The surface this minibinder covered, on a LysR family substrate-binding domain-containing protein from Actinomycetes, consisted of an exposed strand, a helix beside it and a few nearby helical patches. It mixed hydrophobic side chains with several arginines and an aspartate. All structures and binding outcomes here were computed, and none came from an experiment.

The target sequence: MLLADARGVVTAMDRLSHSASTQARRLSGRLVVGTVGAEAAMPYTRAVLSLLHTRHPQVQIDVRSLHFADHFDALFRHDVDVVFLRPPVPDGIEVQHLATEDRLACLPASDPLAERERITLAQLADRPVIDVPPQVPRVWWDFWAVDPRPGDTPVRHGPVASDVEGLLHLVARGEGMCFLPAAARDLFPRPGVSYVEVTDLPPSTAGLAWLRSNRTEPLIKAVVRSATRIRVTNLSASLDSASATRS

The starting binder, 65 residues long: DDDIVEFIVTITDEKGRTATAVLEVDLDDDDDDDDEITPDELEAIRREFVISALASLRKMLASDS

Here is the predicted structure of the unmutated complex.
Amino acid sequence: MLLADARGVVTAMDRLSHSASTQARRLSGRLVVGTVGAEAAMPYTRAVLSLLHTRHPQVQIDVRSLHFADHFDALFRHDVDVVFLRPPVPDGIEVQHLATEDRLACLPASDPLAERERITLAQLADRPVIDVPPQVPRVWWDFWAVDPRPGDTPVRHGPVASDVEGLLHLVARGEGMCFLPAAARDLFPRPGVSYVEVTDLPPSTAGLAWLRSNRTEPLIKAVVRSATRIRVTNLSASLDSASATRS
Amino acid sequence: DDDIVEFIVTITDEKGRTATAVLEVDLDDDDDDDDEITPDELEAIRREFVISALASLRKMLASDS
């Protein structure tokens, strides 16, 4: 009797767990996911999408690459449902934080500062910063250009680049500099470009973004719930010598 | 929080240079008891993290030659 009752409880609990998984797997449809730059390959992106797929195997996940001039507009046009991107974002977009990482100065390899282990924003004051087309939201690019600098010092603007390849090409030619997330050293190595740590540059974030007006849509709720469980707190390399690893 | 799991991947090359990635997974959603991460879900996350982190960390160390 008691053993049969205990087996009955375990069986009911297994069925409840399976039923909850089956109800979650009933969620179906197509989620269009935009990615900017190399966000599709980032550990947090893969973790979020893996959790979503495991929870909701009937949801088709369609991943699309977006250019940074286009990545907010794709949300407003409903060309994508969510975007893995790097804040700041325009009004009307909500973000789930996934990672914080340092930003690096991206300099011509010929720049004397390129040989330094670390530099400051003051040392960069007279270097022009590569600019972007006017359709890119200025609040977003002002953050990435660090415009204005501390003390409201004006930023000298260099030539305009339309995409990351154009940006890095201009840097390699000595036409200016930019600031990029630390992951860019791994993802966008280029002859003629060096990445240098900047000691007084605030870090940047990466996140999952969606339209506020869409936050109750079932597929968006599902991916956002998955994203709330994930955070990458470190993605870095030591260049000078072995540091004791922490585990 | 007691419900946080950390996955840490560290690689070290023959020159002693290291590269590290850390992923935190929050196992419990305060707003929904049915939204707990299962062991199978956690393993799927771990697997994808290890694969992607190793690839990224190897590129970081290689690019710094």
């Amino acid at each position: 009797m008691l053993l049969a009752d205990a087996r009955g409880v375990v069986t009911a609990m297994d069925r409840l767990s399976h039923s909850a998984s089956t109800q979650a797997r009933r969620l179906s449809g197509r989620l269009v996911v935009g990615t900017v730059g190399a966000e599709a390959a980032m550990p947090y992106t893969r973790a979020v999408l893996s959790l979503l797929h495991t929870r909701h195997p009937q949801v088709q996940i369609d991943v699309r690459s977006l250019h940074f001039a286009d990545h907010f507009d794709a949300l407003f046009r409903h060309d994508v449902d969510v975007v893995f991107l790097r804040p700041p974002v325009p009004d009307g977009i909500e973000v789930q934080h996934l990672a914080t990482e340092d930003r690096l100065a991206c300099l011509p390899a010929s720049d004397p500062l390129a040989e330094r282990e670390r530099i400051t924003l003051a040392q960069l004051a007279d270097r022009p910063v590569i600019d972007v087309p006017p359709q890119v939201p200025r609040v977003w690019w002002d953050f990435w250009a660090v415009d204005p600098r501390p003390g409201d010092t004006p930023v000298r603007h260099g030539p305009v680049a339309s995409d990351v390849e154009g940006l890095l090409h201009l840097v390699a030619r000595g036409e200016g500099m930019c600031f990029l997330p630390a992951a860019a050293r791994d993802l966008f190595p280029r002859p003629g470009v060096s990445y240098v740590e900047v000691t007084d540059l605030p870090p940047s974030t990466a996140g999952l973004a969606w339209l506020r007006s869409n936050r109750t849509e079932p597929l968006i709720k599902a991916v956002v719930r998955s994203a709330t469980r994930i955070r990458v707190t470190n993605l870095s390399a030591s260049l000078d010598s072995a540091s004791a690893t922490r585990s | 929080d007691d419900d946080i799991v950390e996955f840490i991947v560290t690689i070290t090359d023959e020159k002693g240079r290291t590269a590290t990635a850390v992923l935190e997974v929050d196992l419990d959603d305060d707003d929904d008891d049915d939204d707990e991460i299962t062991p199978d879900e956690l393993e799927a996350i771990r697997r994808e993290f290890v694969i992607s982190a190793l690839a990224s960390l190897r590129k970081m160390l290689a690019s710094d030659s």

The binder's second strand paired with the target backbone between R229 and S238. An aspartate-rich loop then ran past target R55, R225 and R229, and the binder's helix lay along target residues P43 to R55 and reached target D186. A script chose the edits, making each mutant from the best design so far, called the template.

The first mutant, T20S, was predicted to be neutral, and the starting design remained the template. Binder position 20, in the pairing strand, made a backbone hydrogen bond to target S236 with either side chain. That bond had no apparent need for threonine's extra methyl group.

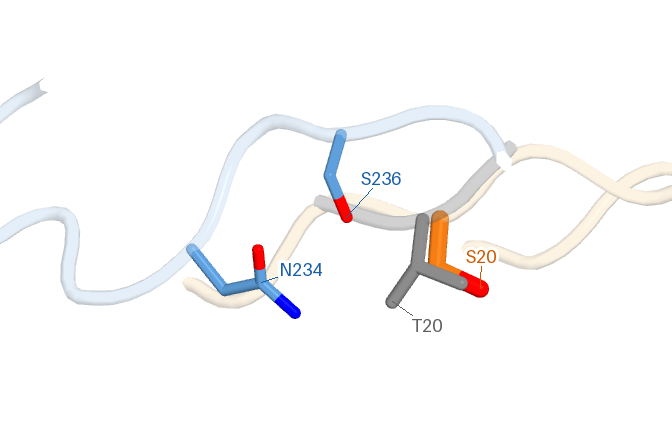
T20S near target N234 and S236, with the old side chain in gray, the new one in orange and target residues in blue. These views use one predicted model apiece and draw its polar contacts as dashes; the text goes by what most predictions agree on, which may be fewer bonds.

D35P was predicted to boost binding and entered the template. This loop position gave up its salt bridge to target R55 but kept its backbone hydrogen bonds to target R55 and R229. Meanwhile, binder D34 took up a salt bridge with R55 and settled against target R225, and binder D29 paired with R229. Proline restricts the backbone, so it may have favored a loop shape that presented the neighboring aspartates to the arginines.

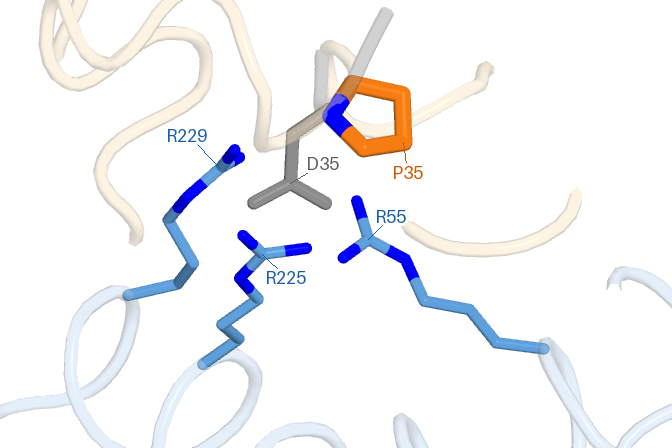
D35P with target R55, R225 and R229.

A21M gave a better predicted binder and was also kept. The alanine had only grazed target N234 and L235, whereas methionine reached from the binder's strand to target P43 and V232. The strand's contacts shifted too: binder T20 switched its backbone bond from target S236 to L235, binder L23 met target I230, and binder T18 and A19 lost their hold on target S238 and A237. The added hydrophobic packing plausibly outweighed those losses.

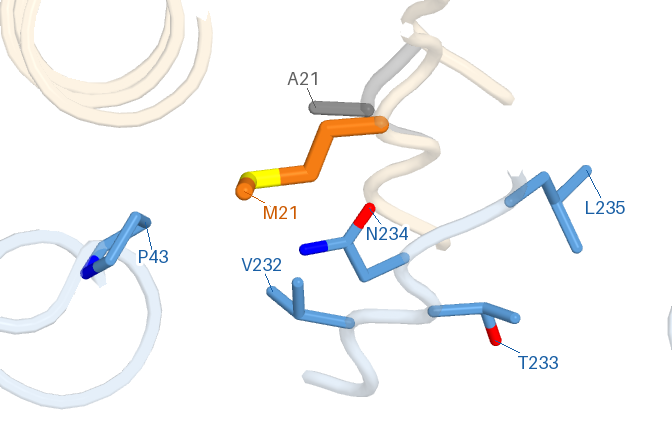
A21M among target P43, V232, T233, N234 and L235.

E24N+E36M+E48D was predicted to be deleterious and was dropped. Binder N24 kept the backbone bond to target R231, and binder M36 gained one to target R55. On the binder's helix, the shorter D48 retained the salt bridge to target R46 and hydrogen-bonded to target S50, but no longer packed against either. Binder T20 also let go of target L235. Lost packing or strand pairing could explain the result, though no single edit could be blamed.

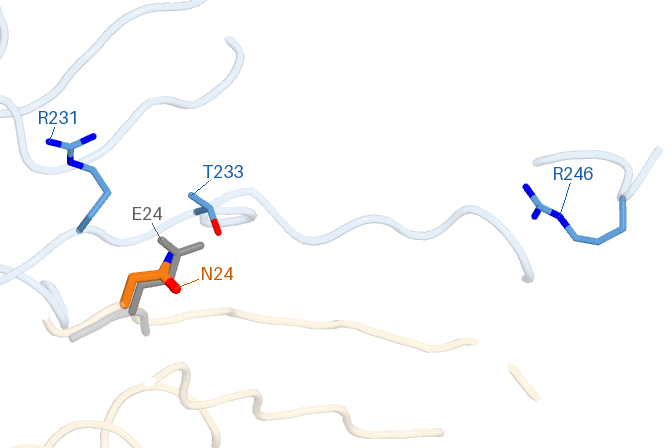
E24N with target R231, T233 and R246.

The pair I45V+M60R was expected to help, and both edits went forward. The smaller V45 on the binder's helix stayed against target L51 but lost target I230, while binder A44 gained contact with target S50 and T54, and binder I37 with L51. Farther along, binder R60 formed a salt bridge with target D186, which the uncharged methionine could not do, and touched target L239. Either the charge pair or a closer seating of the helix may have been responsible.

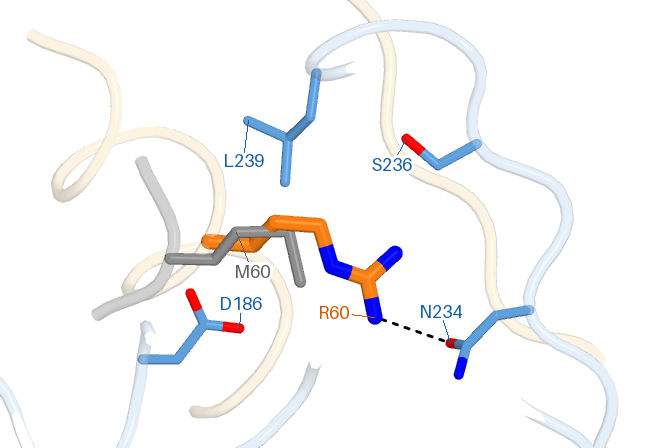
M60R near target D186, N234, S236 and L239.

S56L+K59L was predicted to be beneficial and became the new template. Binder S56 had scarcely reached target D186, but leucine there nestled against target M42, P43 and L187. Binder position 59 rested on D186 both before and after. Covering a hydrophobic patch with a nonpolar side chain seemed the likelier source of the gain, although the edits were not tested apart.

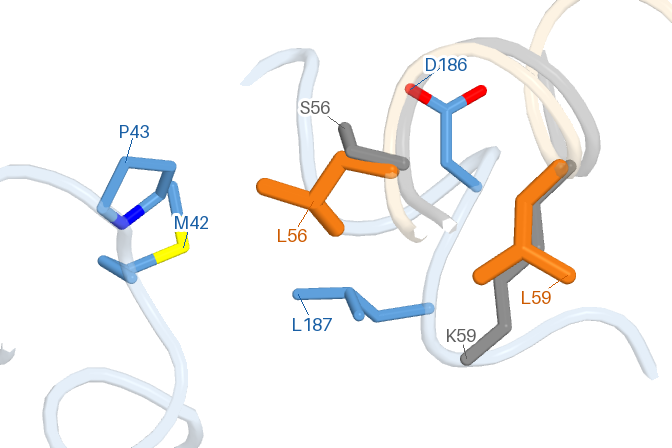
S56L+K59L with target M42, P43, D186 and L187.

E36D left predicted binding about the same and was not adopted. Either acid at this loop position only brushed target R55 and R229, so shortening the side chain had little to disturb.

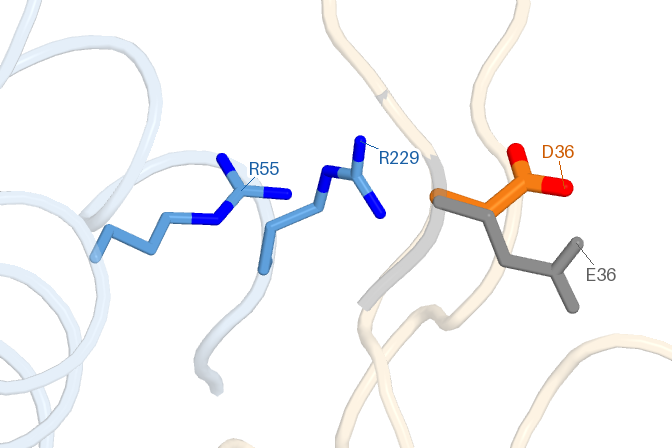
E36D beside target R55 and R229.

T18V+A19E+T20S was expected neither to help nor to hurt, so the template stood. Binder V18 gained a backbone bond to target A237, binder E19 leaned on target S236, and binder S20 kept the backbone bond to target L235 without threonine's packing. Binder L59 also slipped off target D186. The gains and losses may have cancelled.

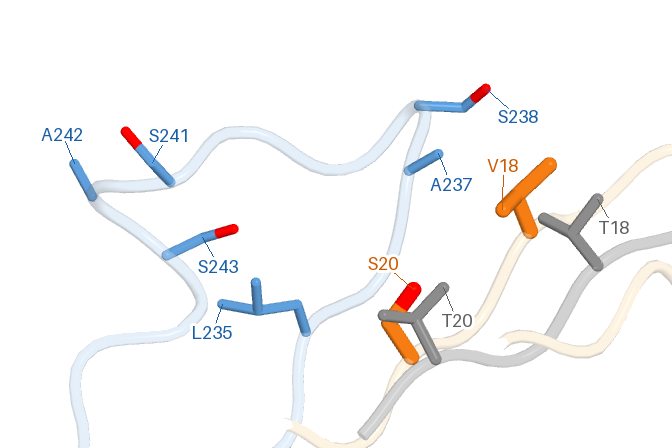
T18V+T20S with target L235, A237, S238, S241, A242 and S243.

D33E was predicted to be neutral and was set aside. This loop residue bonded to target R225 through its backbone, an interaction the longer acid preserved.

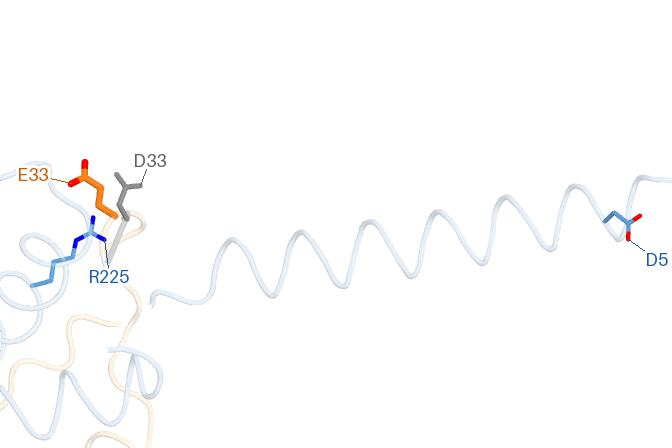
D33E with target D5 and R225.

With E24M, predicted binding held steady, and the template was unchanged. The backbone bond to target R231 survived the swap from charged to nonpolar, suggesting that this strand position contributed mainly through its main chain.

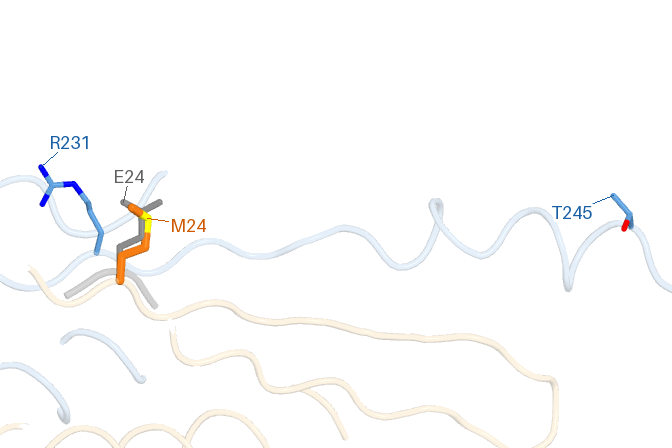
E24M near target R231 and T245.

D34N produced a comparable predicted binder and was not kept. The aspartate's salt bridges to target R55 and R229 became hydrogen bonds, while the packing against target R225 and the backbone bond to R229 persisted. An amide oxygen can still accept hydrogen bonds from arginine, which may have sufficed in such an acidic loop.

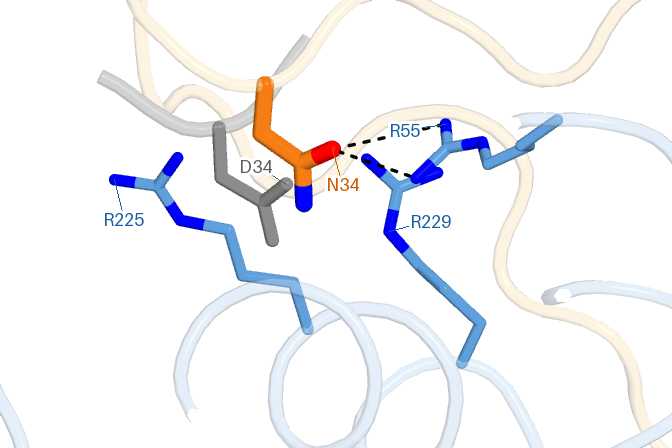
D34N among target R55, R225 and R229.

D31S+E41Y was predicted to diminish binding sharply and was discarded. In the loop, binder D31 had formed a salt bridge with target R225, and serine found no lasting partner. On the helix, binder E41 had lain against target L51, T54 and R55 while pairing with the charge of R55; tyrosine kept only the packing on T54 and R55. Binder L23 and S52 picked up target A47 and R46, respectively, but removing both acids from a positively charged surface probably cost much more.

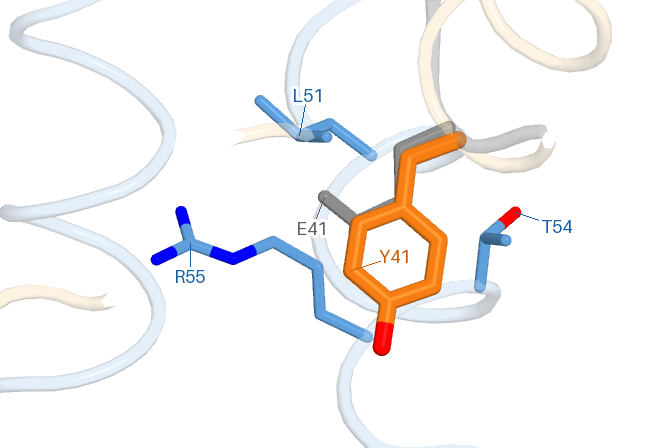
E41Y with target L51, T54 and R55.

V22L+I37V was predicted to be neutral, leaving the template as it was. Binder L22 preserved the backbone bond to target T233 and the contact with target L235, and added packing against T233. Binder V37 rested on target R229 as isoleucine had. Both sites seemed to tolerate a modest change in aliphatic size.

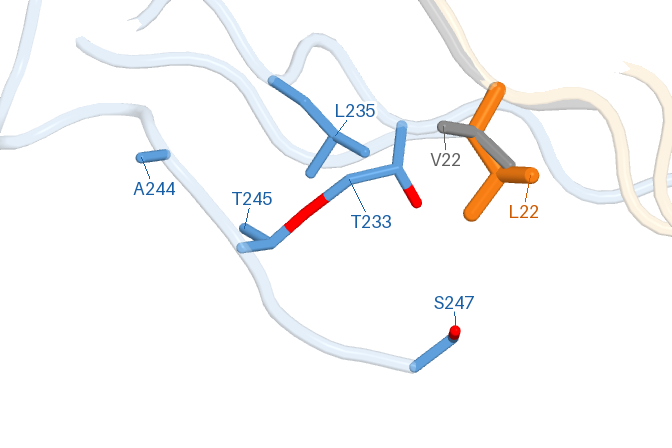
V22L near target T233, L235, A244, T245 and S247.

D32Y+L56Y made no clear difference to predicted binding and did not go forward. Binder position 32 had no stable contact with the target in either form. Tyrosine at binder position 56 left target M42 and P43, stayed on target L187, and reached target A183 and D186. Both it and binder S63 hydrogen-bonded to D186, so the new contacts may have made up for the lost hydrophobic ones.

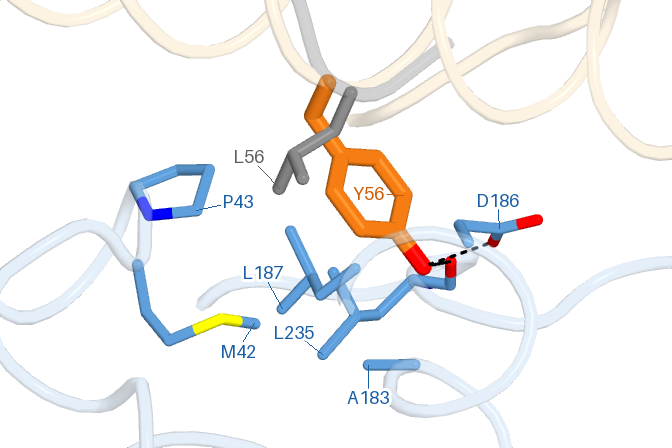
L56Y with target M42, P43, A183, D186, L187 and L235.

E24Q was predicted to be neutral and was passed over. Like methionine before it, glutamine maintained the backbone bond to target R231, further evidence that this position did not need a negative charge.

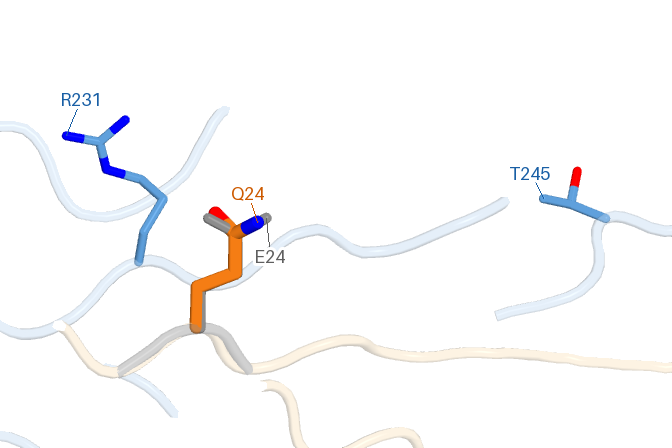
E24Q beside target R231 and T245.

I4M+D29N+E48W was a poorer predicted binder, and the template stayed. Position 4, in the binder's first strand, made no consistent target contact before or after. Binder N29 lost the aspartate's salt bridge and packing with target R229. Binder W48 still lay against target R46 and S50 but could not form a salt bridge with R46, and binder A44 lost its backbone bond to S50. The missing charge pairs were a plausible cause, though tryptophan's bulk may also have mattered.

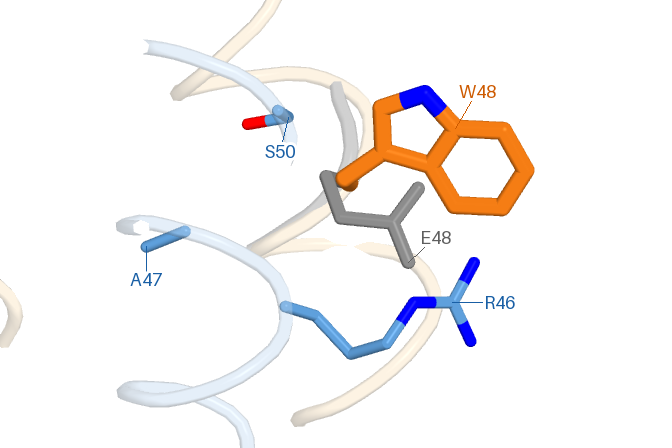
E48W with target R46, A47 and S50.

T20S+V22L+D30R was predicted to boost binding, and all three edits joined the template. Binder S20 and L22 kept their backbone bonds and their packing on target L235, with L22 again adding packing on target T233. Binder D30 had lacked a regular partner, but arginine there hydrogen-bonded to target T228 and lay against target R229 despite their like charges. Binder D28 gained a backbone bond to R229 and binder P35 packed against target R55, while binder D29 and D31 lost their salt bridges and binder L23 left target V232. Because T20S and V22L had appeared in neutral mutants, D30R was a tempting explanation, but it was never tried alone and the combination may have mattered.

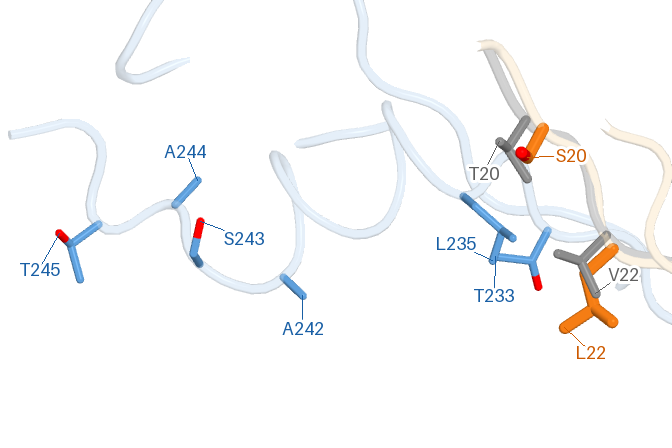
T20S+V22L with target T233, L235, A242, S243, A244 and T245.

E41Y on its own was expected to hurt and was rejected. Tyrosine again forfeited the salt bridge to target R55 and the packing on target L51, and binder D34 and P35 lost their backbone bonds to target R229. Glutamate probably suited this site because its methylene groups could lie against the leucine while its carboxylate met the arginine. The predicted loss was smaller than with D31S+E41Y, though the templates differed, so the gap could not simply be assigned to D31S.

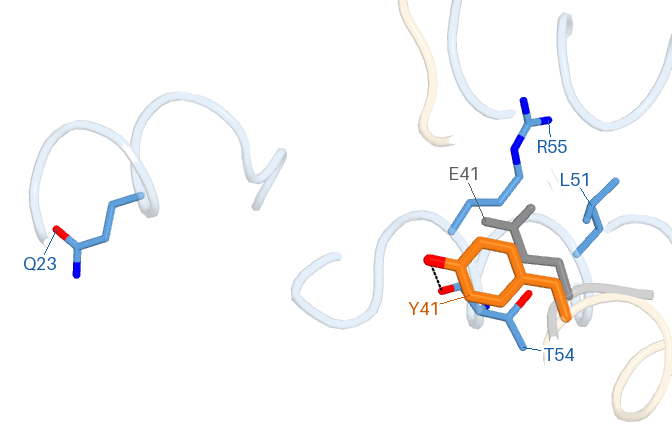
E41Y near target Q23, L51, T54 and R55.

The best design overall carried T20S+A21M+V22L+D30R+D35P+I45V+S56L+K59L+M60R. It was a far better predicted binder than the start, and its interface was modelled with confidence.

Its sequence: DDDIVEFIVTITDEKGRTASMLLEVDLDDRDDDDPEITPDELEAVRREFVISALALLRLRLASDS

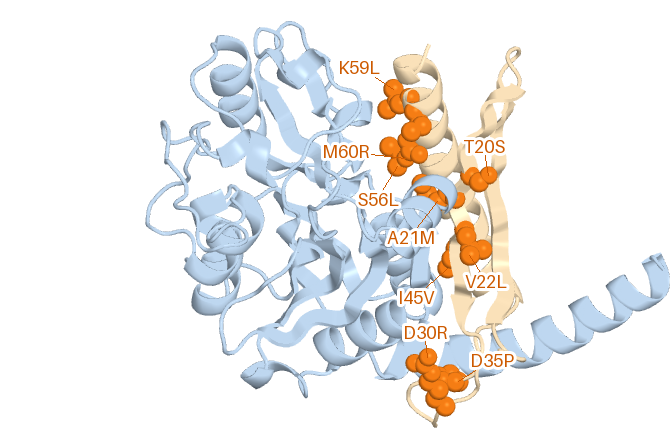
The whole final complex, with the target in pale blue, the binder in pale orange and side chains that differ from the start as orange spheres.

Against this target, the predictions favored a binder strand whose positions 20, 22, 24 and 26 paired with the backbone of target L235, T233, R231 and R229. Side chains at binder positions 20, 22 and 24 had some freedom. Between them, hydrophobic residues did the packing: methionine was preferred to alanine at binder position 21, facing target P43 and V232, and binder L23 and V25 covered target I230. In the loop, the predictions favored proline at binder position 35, with backbone oxygens and an acid or amide at 34 facing the target's arginines. Not every loop aspartate was needed, and the best design had arginine at 30.

Along the binder's helix, the favored pattern was glutamate at 41 and 48 for target R55 and R46, a compact aliphatic residue at 45 for target L51, leucine or tyrosine at 56 near target L187, and leucine at 59 with arginine at 60 beside target D186. Of these, only position 41 was tested alone. The clearest thing to avoid was trading that glutamate for tyrosine, and both mutants that replaced binder E48, one with a shorter acid and one with an aromatic, were also predicted to bind less well.